# Editing an antibody Fv against a GyrI-like domain protein

The target is a GyrI-like small molecule binding domain-containing protein from Candidatus Woykebacteria.

Target sequence: MASCRVKPDLSRKPSRFETGARNIVIGVFSARSDSFPQANDFVWADAKSWLKGEGLRALNSSVSLAVFMEPGSRYPMFHITLSVVAEKVA

Starting Fv, numbered sequentially along each chain: VH: EVKLVESGGGLVQPGGSLKLSCATSGFTVNDYFMYWVRQNSEKRLEWVAFIVPDDDNQFYADIVKGRFTISRDNAKNTLYLQMSRLKSEDTAMYYCTRFLIFYSFYSNLKKLDNDWGQGTLVTVSA VL: DIQMTQTTSSLSASLGDRVTISCRASQDIDNYLNWYQQKPDGTVKLLIFYASNLESGVPSRFSGSGSGTDYSLTISNLEQEDIATYFCQQERSHPWTFGGGTKLEIL

The two are predicted to dock like this:
């Protein structure tokens, strides 16, 4: 039986300004799937698209994972959240 | 150097119990998805159970639910499989294996850390 | 559950040959497909992940291809050390399922 798929959620954190020529922005991306690799691929693709579309370069990133059972499911759902610290490319 | 070494296999009667160990070195067991996968005499591979990184959530194949328990001892860097009410169809070579996916924004490279132990044989026979 | 089928259970070839091993999924697995090599001594090693990505340290004569339900592992310039059984495995959803394996023998 085919697994139910959940579309990725995209969210971003407010930017923070530094003195000088740098602007620091934080992007937050999430996805859930019954496939860990798929959820992981979704968040990295979304982050990559965001970086390119906003003219940003990644400085650092972190990933968190939550695993849970939906009612009636035989196998877990994976919820991945990716946070990316980025700066504008001059 | 990454190593995974299974032990605890042997000959057991139907209805019996065994506890398998997977001693690991070269990585932190709590940081990885850890799996037990078994291979029967017909060479068919079948996953048995997994435990998630940094979490005590355990998941099982339907055919072993209620009979097998996966666990992790972070202080000993060791994965376990407690098997009970063993059946003849549980006869197999049992492997432990690790998985973790890495990405790089710069190179657009996707990497997967995957390593297997050598296996430990479990034989369930009268 | 997603069934993985390797129709060819045994394959014979000569040193230097190119061989292709096929794997079919019962439904679309979106390239979440791995290939493993199991040597005669029982050692298992990942060769290919995500259908076509070569694992670090694996010789470039191994390659993976396919999409949807149909996938292939190609071995070019067969060497003696390639004597092994090759398994495909899907990780699109749990439970993970494996193909029945294709045993490669060199004449």
């Amino acid at each position: 039986m085919a697994s139910c798929r959940v579309k990725p959620d995209l969210s971003r954190k407010p930017s923070r300004f530094e003195t000088g020529a740098r602007n620091i922005v934080i992007g937050v991306f999430s996805a859930r799937s019954d496939s860990f690799p798929q959820a992981n691929d979704f968040v990295w693709a979304d982050a990559k698209s965001w970086l390119k579309g906003e003219g940003l370069r990644a400085l650092n990133s972190s990933v968190s994972l939550a695993v849970f059972m939906e009612p009636g499911s035989r196998y877990p759902m994976f919820h991945i959240t990716l946070s990316v610290v980025a700066e504008k490319v001059a | 150097e990454v190593k995974l070494v299974e032990s605890g296999g042997g000959l057991v009667q139907p209805g019996g119990s065994l506890k398998l160990s997977c001693a690991t070195s070269g990585f932190t067991v709590n940081d990885y998805f850890m799996y037990w996968v078994r291979q029967n005499s017909e060479k068919r591979l079948e996953w048995v159970a997994f435990i998630v990184p940094d979490d005590d959530n355990q998941f099982y194949a339907d055919i072993v639910k209620g009979r097998f328990t996966i666990s992790r001892d972070n202080a000993k860097n060791t994965l376990y499989l407690q098997m009970s009410r063993l059946k003849s169809e549980d006869t197999a070579m049992y492997y432990c294996t690790r998985f973790l996916i890495f990405y790089s924004f710069y190179s657009n490279l996707k990497k997967l850390d995957n390593d297997w132990g050598q296996g430990t044989l479990v034989t369930v026979s009268a | 559950d997603i069934q993985m089928t390797q129709t060819t259970s045994s394959l014979s070839a000569s040193l230097g040959d190119r061989v292709t091993i096929s794997c079919r999924a019962s439904q679309d697995i979106d390239n979440y497909l791995n290939w493993y090599q199991q040597k005669p001594d029982g050692t298992v090693k990942l060769l290919i992940f995500y259908a076509s990505n070569l694992e670090s340290g694996v010789p470039s004569r191994f390659s993976g291809s396919g999409s949807g339900t149909d996938y292939s592992l190609t071995i070019s310039n067969l060497e003696q050390e390639d004597i092994a059984t090759y398994f495909c495995q899907q990780e699109r959803s749990h439970p993970w399922t494996f193909g029945g394996g294709t045993k490669l023998e060199i004449l």

Every structure and binding effect described here is a computed prediction rather than a measurement.

## CDR-L1 and CDR-H2

Is Y to W at VL position 32 harmful or helpful to the complex with the target?

Very harmful, the prediction says, so the starting design remains the incumbent, the best so far. VL Y32 lies against target P37, Q38 and D41 and hydrogen bonds to D41. The larger indole may not fit beside this helix, but the variant yields no reliable pose in which to check.

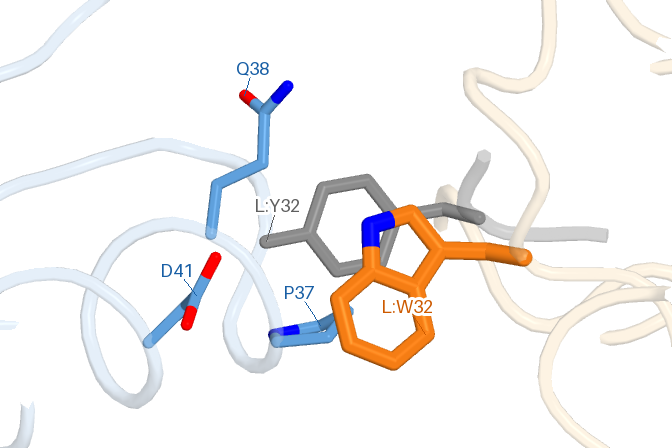
Y to W at VL position 32, with the old side chain gray, the new one orange, and target P37, Q38 and D41 blue. Dashes in these pictures mark polar contacts in a single prediction; the text goes by what most predictions agree on, which may be fewer bonds.

Would Q to L at VL position 27 make a stronger or a weaker candidate for binding?

Neither; predicted binding is about equivalent, and the incumbent stays. VL Q27 only grazes target A2, and leucine finds no lasting contact, so this position seems to contribute little.

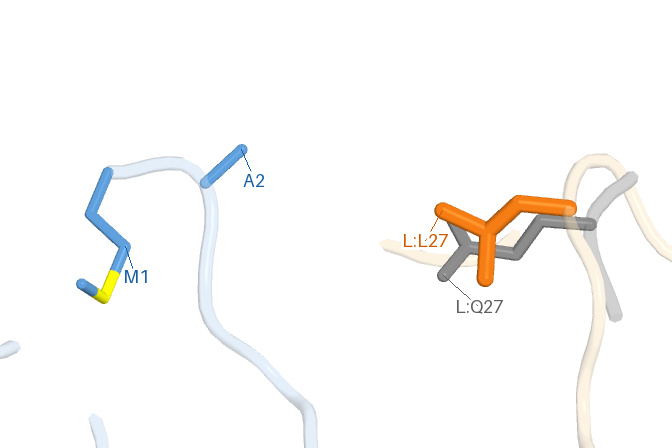
Q to L at VL position 27, with target M1 and A2.

Which label fits Y to L at VL position 32: beneficial, detrimental or neutral?

Neutral, as modelled, and the edit is not kept. Leucine still rests on target P37 and Q38 but gives up D41. Elsewhere, VL D30 gains a hydrogen bond to target Q38 and VL Y50 reaches target P37, while VH I101 leaves that proline and VH N57 loses its bond to the target V67 backbone. The tyrosine's hydrogen bond appears dispensable when nonpolar packing survives, though the new contacts may compensate.

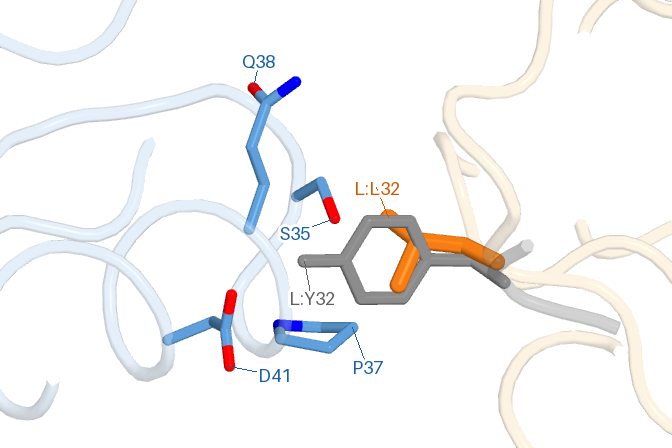
Y to L at VL position 32, with target S35, P37, Q38 and D41.

Should I expect V to I at VH position 52 to leave binding intact, or change it?

Expect it to stay about intact; the incumbent is unchanged. Both side chains meet target V67, and the extra carbon finds no new partner. The hydrogen bond from VH N57 to the target V67 backbone disappears again, at no evident net cost.

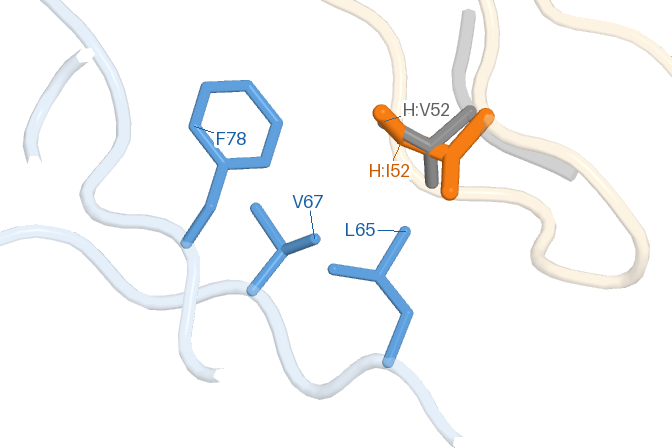
V to I at VH position 52, with target L65, V67 and F78.

## The CDR3 loops and neighbouring CDR-L1

Is H to L at VL position 94 harmful or helpful to the complex?

Helpful, by prediction, and this variant becomes the incumbent. VL H94 sits against target Y75 and F78; leucine keeps those contacts and adds target P76. A patch of aromatic rings and proline probably suits a fully nonpolar side chain better than a polar imidazole.

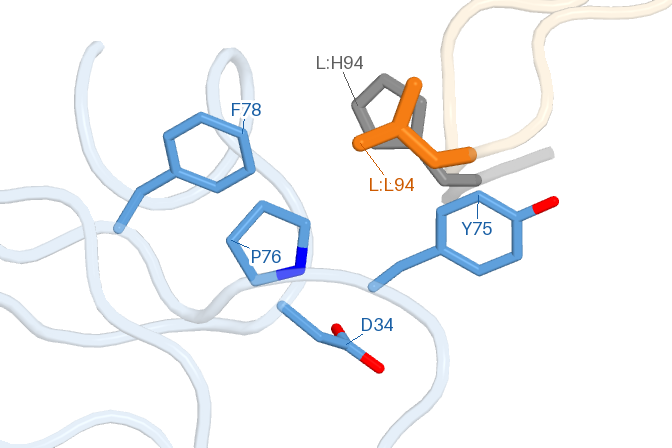
H to L at VL position 94, with target D34, Y75, P76 and F78.

Would Y to F at VH position 103 give a stronger or a weaker candidate?

Neither; the two seem equivalent in the model, so tyrosine stays. VH Y103 lies along target N40, D41 and W44, hydrogen bonding to N40 and to the side chain and backbone of D41. Phenylalanine retains only the packing against D41 and W44, which suggests that those bonds add little net benefit.

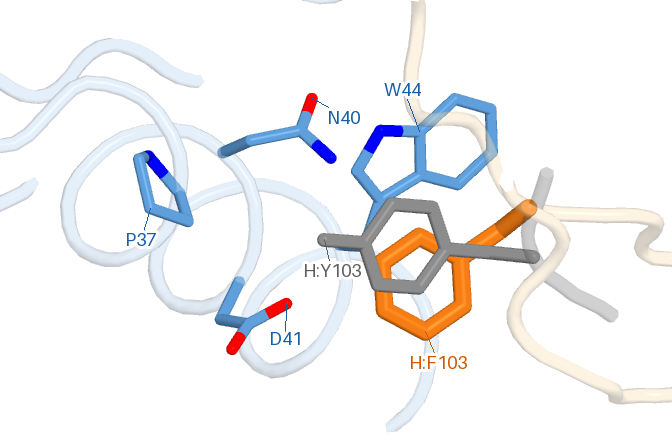
Y to F at VH position 103, with target P37, N40, D41 and W44.

Is D to T at VL position 30 best called beneficial, detrimental or neutral?

Neutral is the computed result, and the incumbent holds. Aspartate and threonine each just brush target Q38, so the negative charge seems unimportant at this edge of the interface.

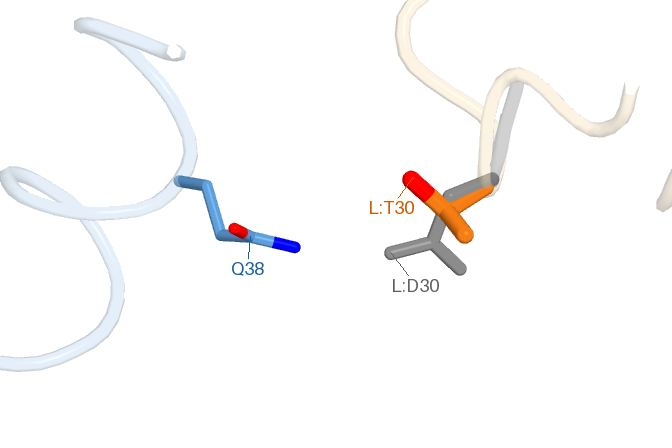
D to T at VL position 30, with target Q38.

Should I expect E to F at VL position 91 to leave binding intact, or change it?

Expect a change for the better: VL F91 joins VL L94 in the incumbent. Glutamate only skims target S35 and P37, whereas phenylalanine settles against P37. VL Y50 also gains a hydrogen bond to target D41. Aromatic rings pair well with proline, and removing a carboxylate that has no salt bridge to the target may lower the cost of shedding water.

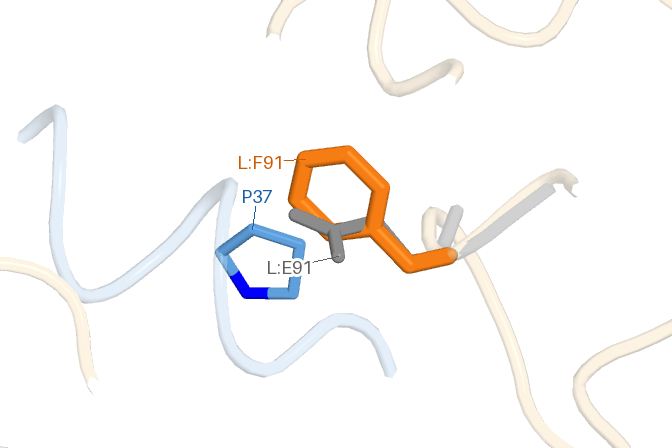
E to F at VL position 91, with target P37.

## Around target D41

Is Y to D at VL position 32 harmful or helpful to the complex?

Harmful, as predicted here, and the edit is dropped. Aspartate keeps the contact with target P37 but loses the tyrosine's packing against Q38 and D41 and its hydrogen bond. It also places a negative charge near target D41, so repulsion and lost packing are both plausible causes. Further off, VH F99 leaves target F36 and VH Y103 loses some hydrogen bonding, while VH F105 and VL R92 pick up target A47 and Q38, respectively.

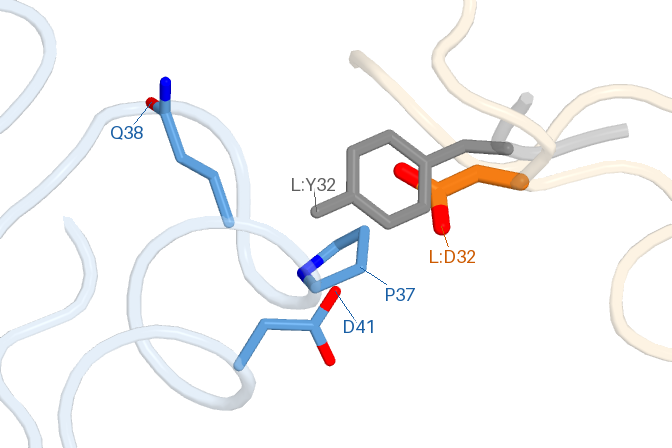
Y to D at VL position 32, with target P37, Q38 and D41.

Would Y to R at VH position 103 make a stronger or a weaker candidate?

Neither; modelled binding is much the same, and the incumbent stands. Arginine keeps the contact with target W44 and trades the tyrosine's hydrogen bonds for a salt bridge to target D41. VH F105 gains contact with target A47 and L82, but VH K110 loses its salt bridge to D41 and VL Y50 its hydrogen bond. The arginine may simply displace that aspartate's existing partners.

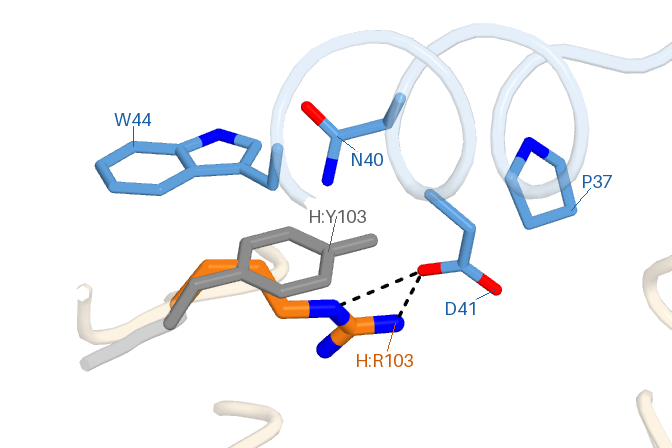
Y to R at VH position 103, with target P37, N40, D41 and W44.

Beneficial, detrimental or neutral: which describes Y to R at VL position 32?

Detrimental, by prediction, so tyrosine remains. Arginine still lies against target P37 and Q38, and a salt bridge replaces the hydrogen bond to target D41. These contacts alone do not explain the decline. Since either charge fares worse here and leucine is tolerated, partly burying a charged group may be costly.

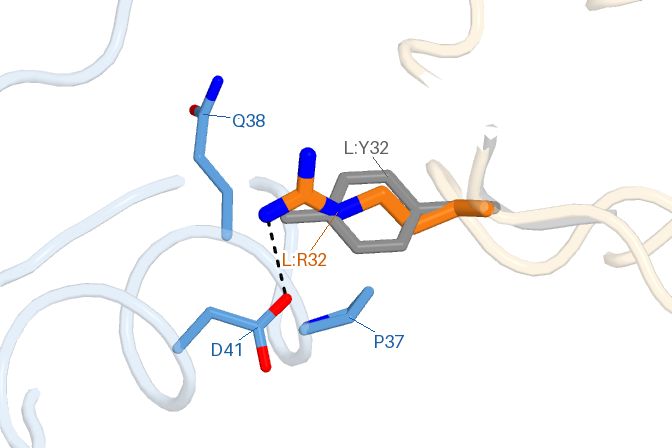
Y to R at VL position 32, with target P37, Q38 and D41.

## CDR-H1 and CDR-H2 on the target's strands

Is F to V at VH position 33 harmful or helpful to the complex?

Harmful in the model, and the incumbent is retained. VH F33 reaches a hydrophobic cluster of target F36, L65 and F78. Valine makes no consistent contact, and VH F59 also loses touch with target M69. Being nonpolar is apparently not enough without the reach of the ring.

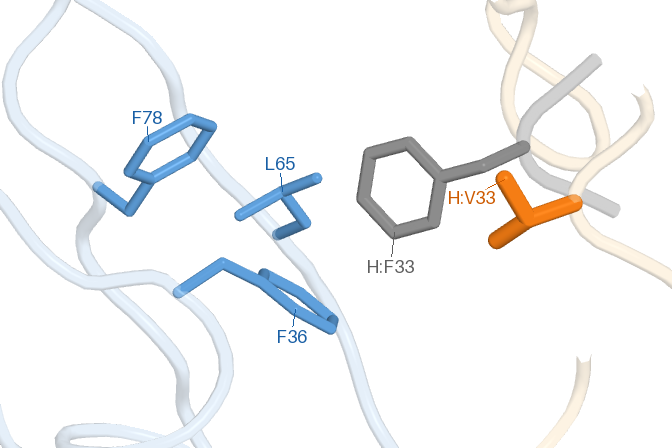
F to V at VH position 33, with target F36, L65 and F78.

Would F to R at VH position 59 give a stronger or a weaker candidate?

Far weaker, it seems from the prediction, and the edit is discarded. VH F59 covers target V67, M69 and P76. Arginine keeps only M69 and adds a hydrogen bond to the target R74 backbone. The Fv also shifts, separating VH W47, N57 and F99 from target Y75, V67 and F36, respectively. The ring probably helps seat the antibody on this nonpolar surface.

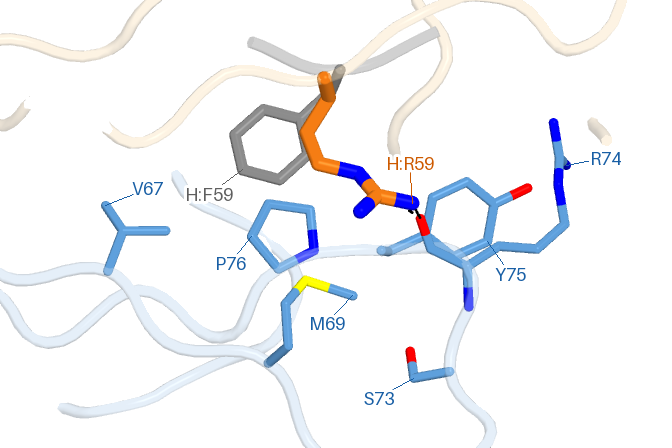
F to R at VH position 59, with target V67, M69, R74, Y75 and P76.

Which label fits N to I at VH position 57: beneficial, detrimental or neutral?

Neutral, as computed, so this round leaves the incumbent in place. Isoleucine exchanges the hydrogen bond to the target V67 backbone for packing against the same residue. VH Y103 meanwhile loses its hold on target N40 and the D41 backbone. As earlier rounds suggest, the asparagine's bond seems optional.

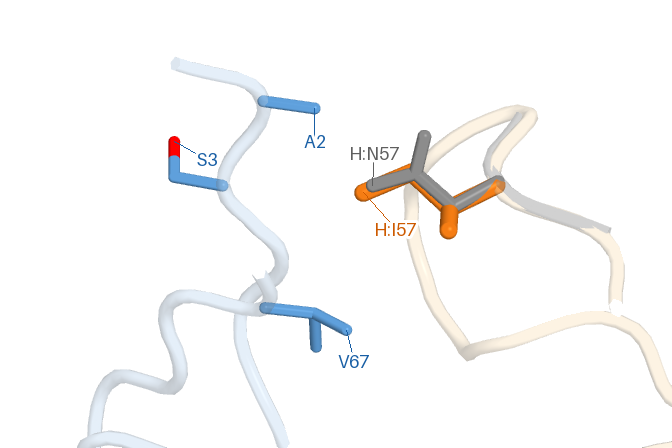
N to I at VH position 57, with the old binder laid onto the new pose beside target A2, S3 and V67.

## CDR-H3 and CDR-L2

Should I expect F to V at VH position 99 to leave binding intact, or change it?

Expect a change for the worse; phenylalanine stays. VH F99 leans on target F36, while valine has no stable target contact. VH Y103 and VL Y50 lose hydrogen bonds as well, and extra packing by VH F105 and K110 does not make up the difference. As at VH position 33, a large side chain seems needed to reach target F36.

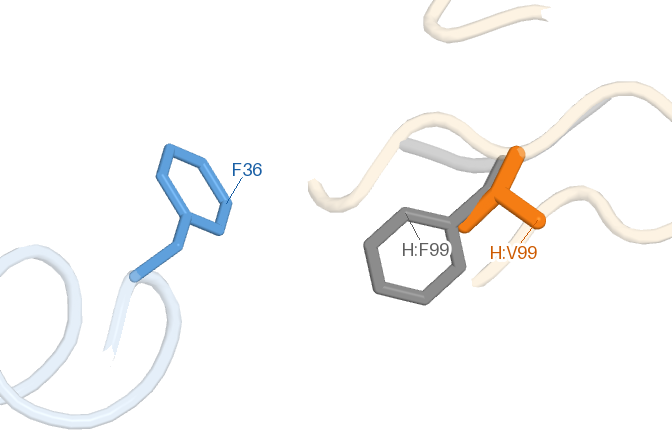
F to V at VH position 99, with target F36.

Is Y to D at VH position 103 harmful or helpful to the complex?

Helpful, the prediction says, and VH D103 is carried into the incumbent. Aspartate keeps the hydrogen bond to target N40 and the contact with W44, but loses the tyrosine's bonds to target D41 and brings a like charge close to it. Its own contacts therefore do not explain the gain.

Along the loop, VH F105 gains target A47 and K48 while leaving S61, and VH N108 loses its hydrogen bond to target K48. A short side chain may let CDR-H3 settle in a way that tyrosine, phenylalanine and arginine do not. This is tentative, since VH F105 gains similar contacts in variants that do not improve.

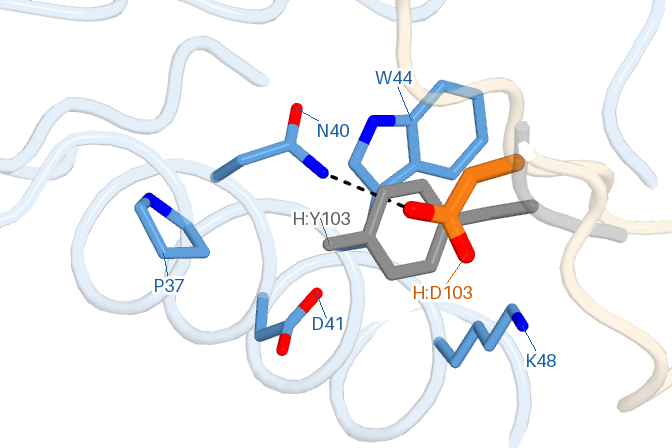
Y to D at VH position 103, with target P37, N40, D41, W44 and K48.

Would E to Q at VL position 55 make a stronger or a weaker candidate?

Neither; predicted binding hardly moves, and the edit is not kept. Neither side chain stays in contact with the target, so removing the charge has little to act on.

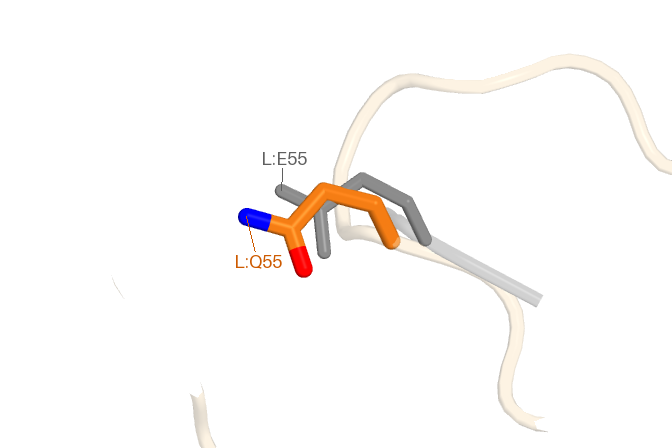
E to Q at VL position 55, with no target residue near enough to draw.

## The whole interface

The best design carries H to L at VL position 94, E to F at VL position 91 and Y to D at VH position 103. It is predicted to be far better than the start, and its interface is modelled with confidence.

Final Fv: VH: EVKLVESGGGLVQPGGSLKLSCATSGFTVNDYFMYWVRQNSEKRLEWVAFIVPDDDNQFYADIVKGRFTISRDNAKNTLYLQMSRLKSEDTAMYYCTRFLIFDSFYSNLKKLDNDWGQGTLVTVSA VL: DIQMTQTTSSLSASLGDRVTISCRASQDIDNYLNWYQQKPDGTVKLLIFYASNLESGVPSRFSGSGSGTDYSLTISNLEQEDIATYFCQQFRSLPWTFGGGTKLEIL

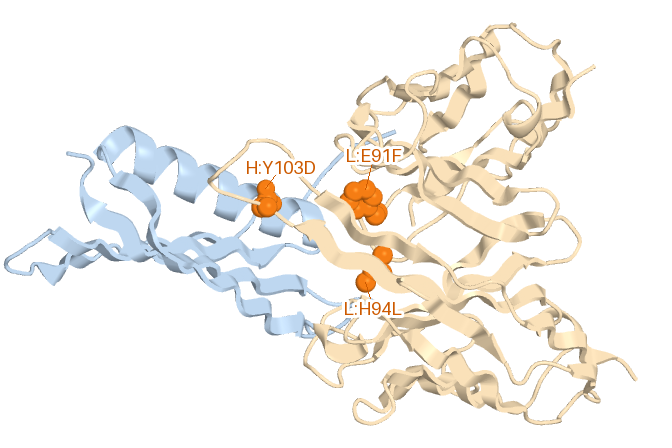
The final complex, with the target pale blue, the binder pale orange, and side chains that differ from the start as orange spheres.

The predictions favor nonpolar packing above all. They support phenylalanine at VH positions 33 and 99 around target F36, at VH position 59 across target V67, M69 and P76, and at VL position 91 against target P37. Leucine at VL position 94 suits target Y75, P76 and F78. VH F105 also covers a broad patch around target W44, though no round tests it.

Near target D41, the predictions favor uncharged tyrosine or leucine at VL position 32, and aspartate at VH position 103 despite the like charge. VH K110, VL Y32 and VL Y50 already partner that target residue, and offering it an arginine brings no gain.

The edits to avoid, on these predictions, are shrinking VH F33 or F99 to valine, replacing VH F59 with arginine, and placing tryptophan or a charge at VL position 32. The edits tried at VL positions 27, 30 and 55 and VH positions 52 and 57 make little predicted difference.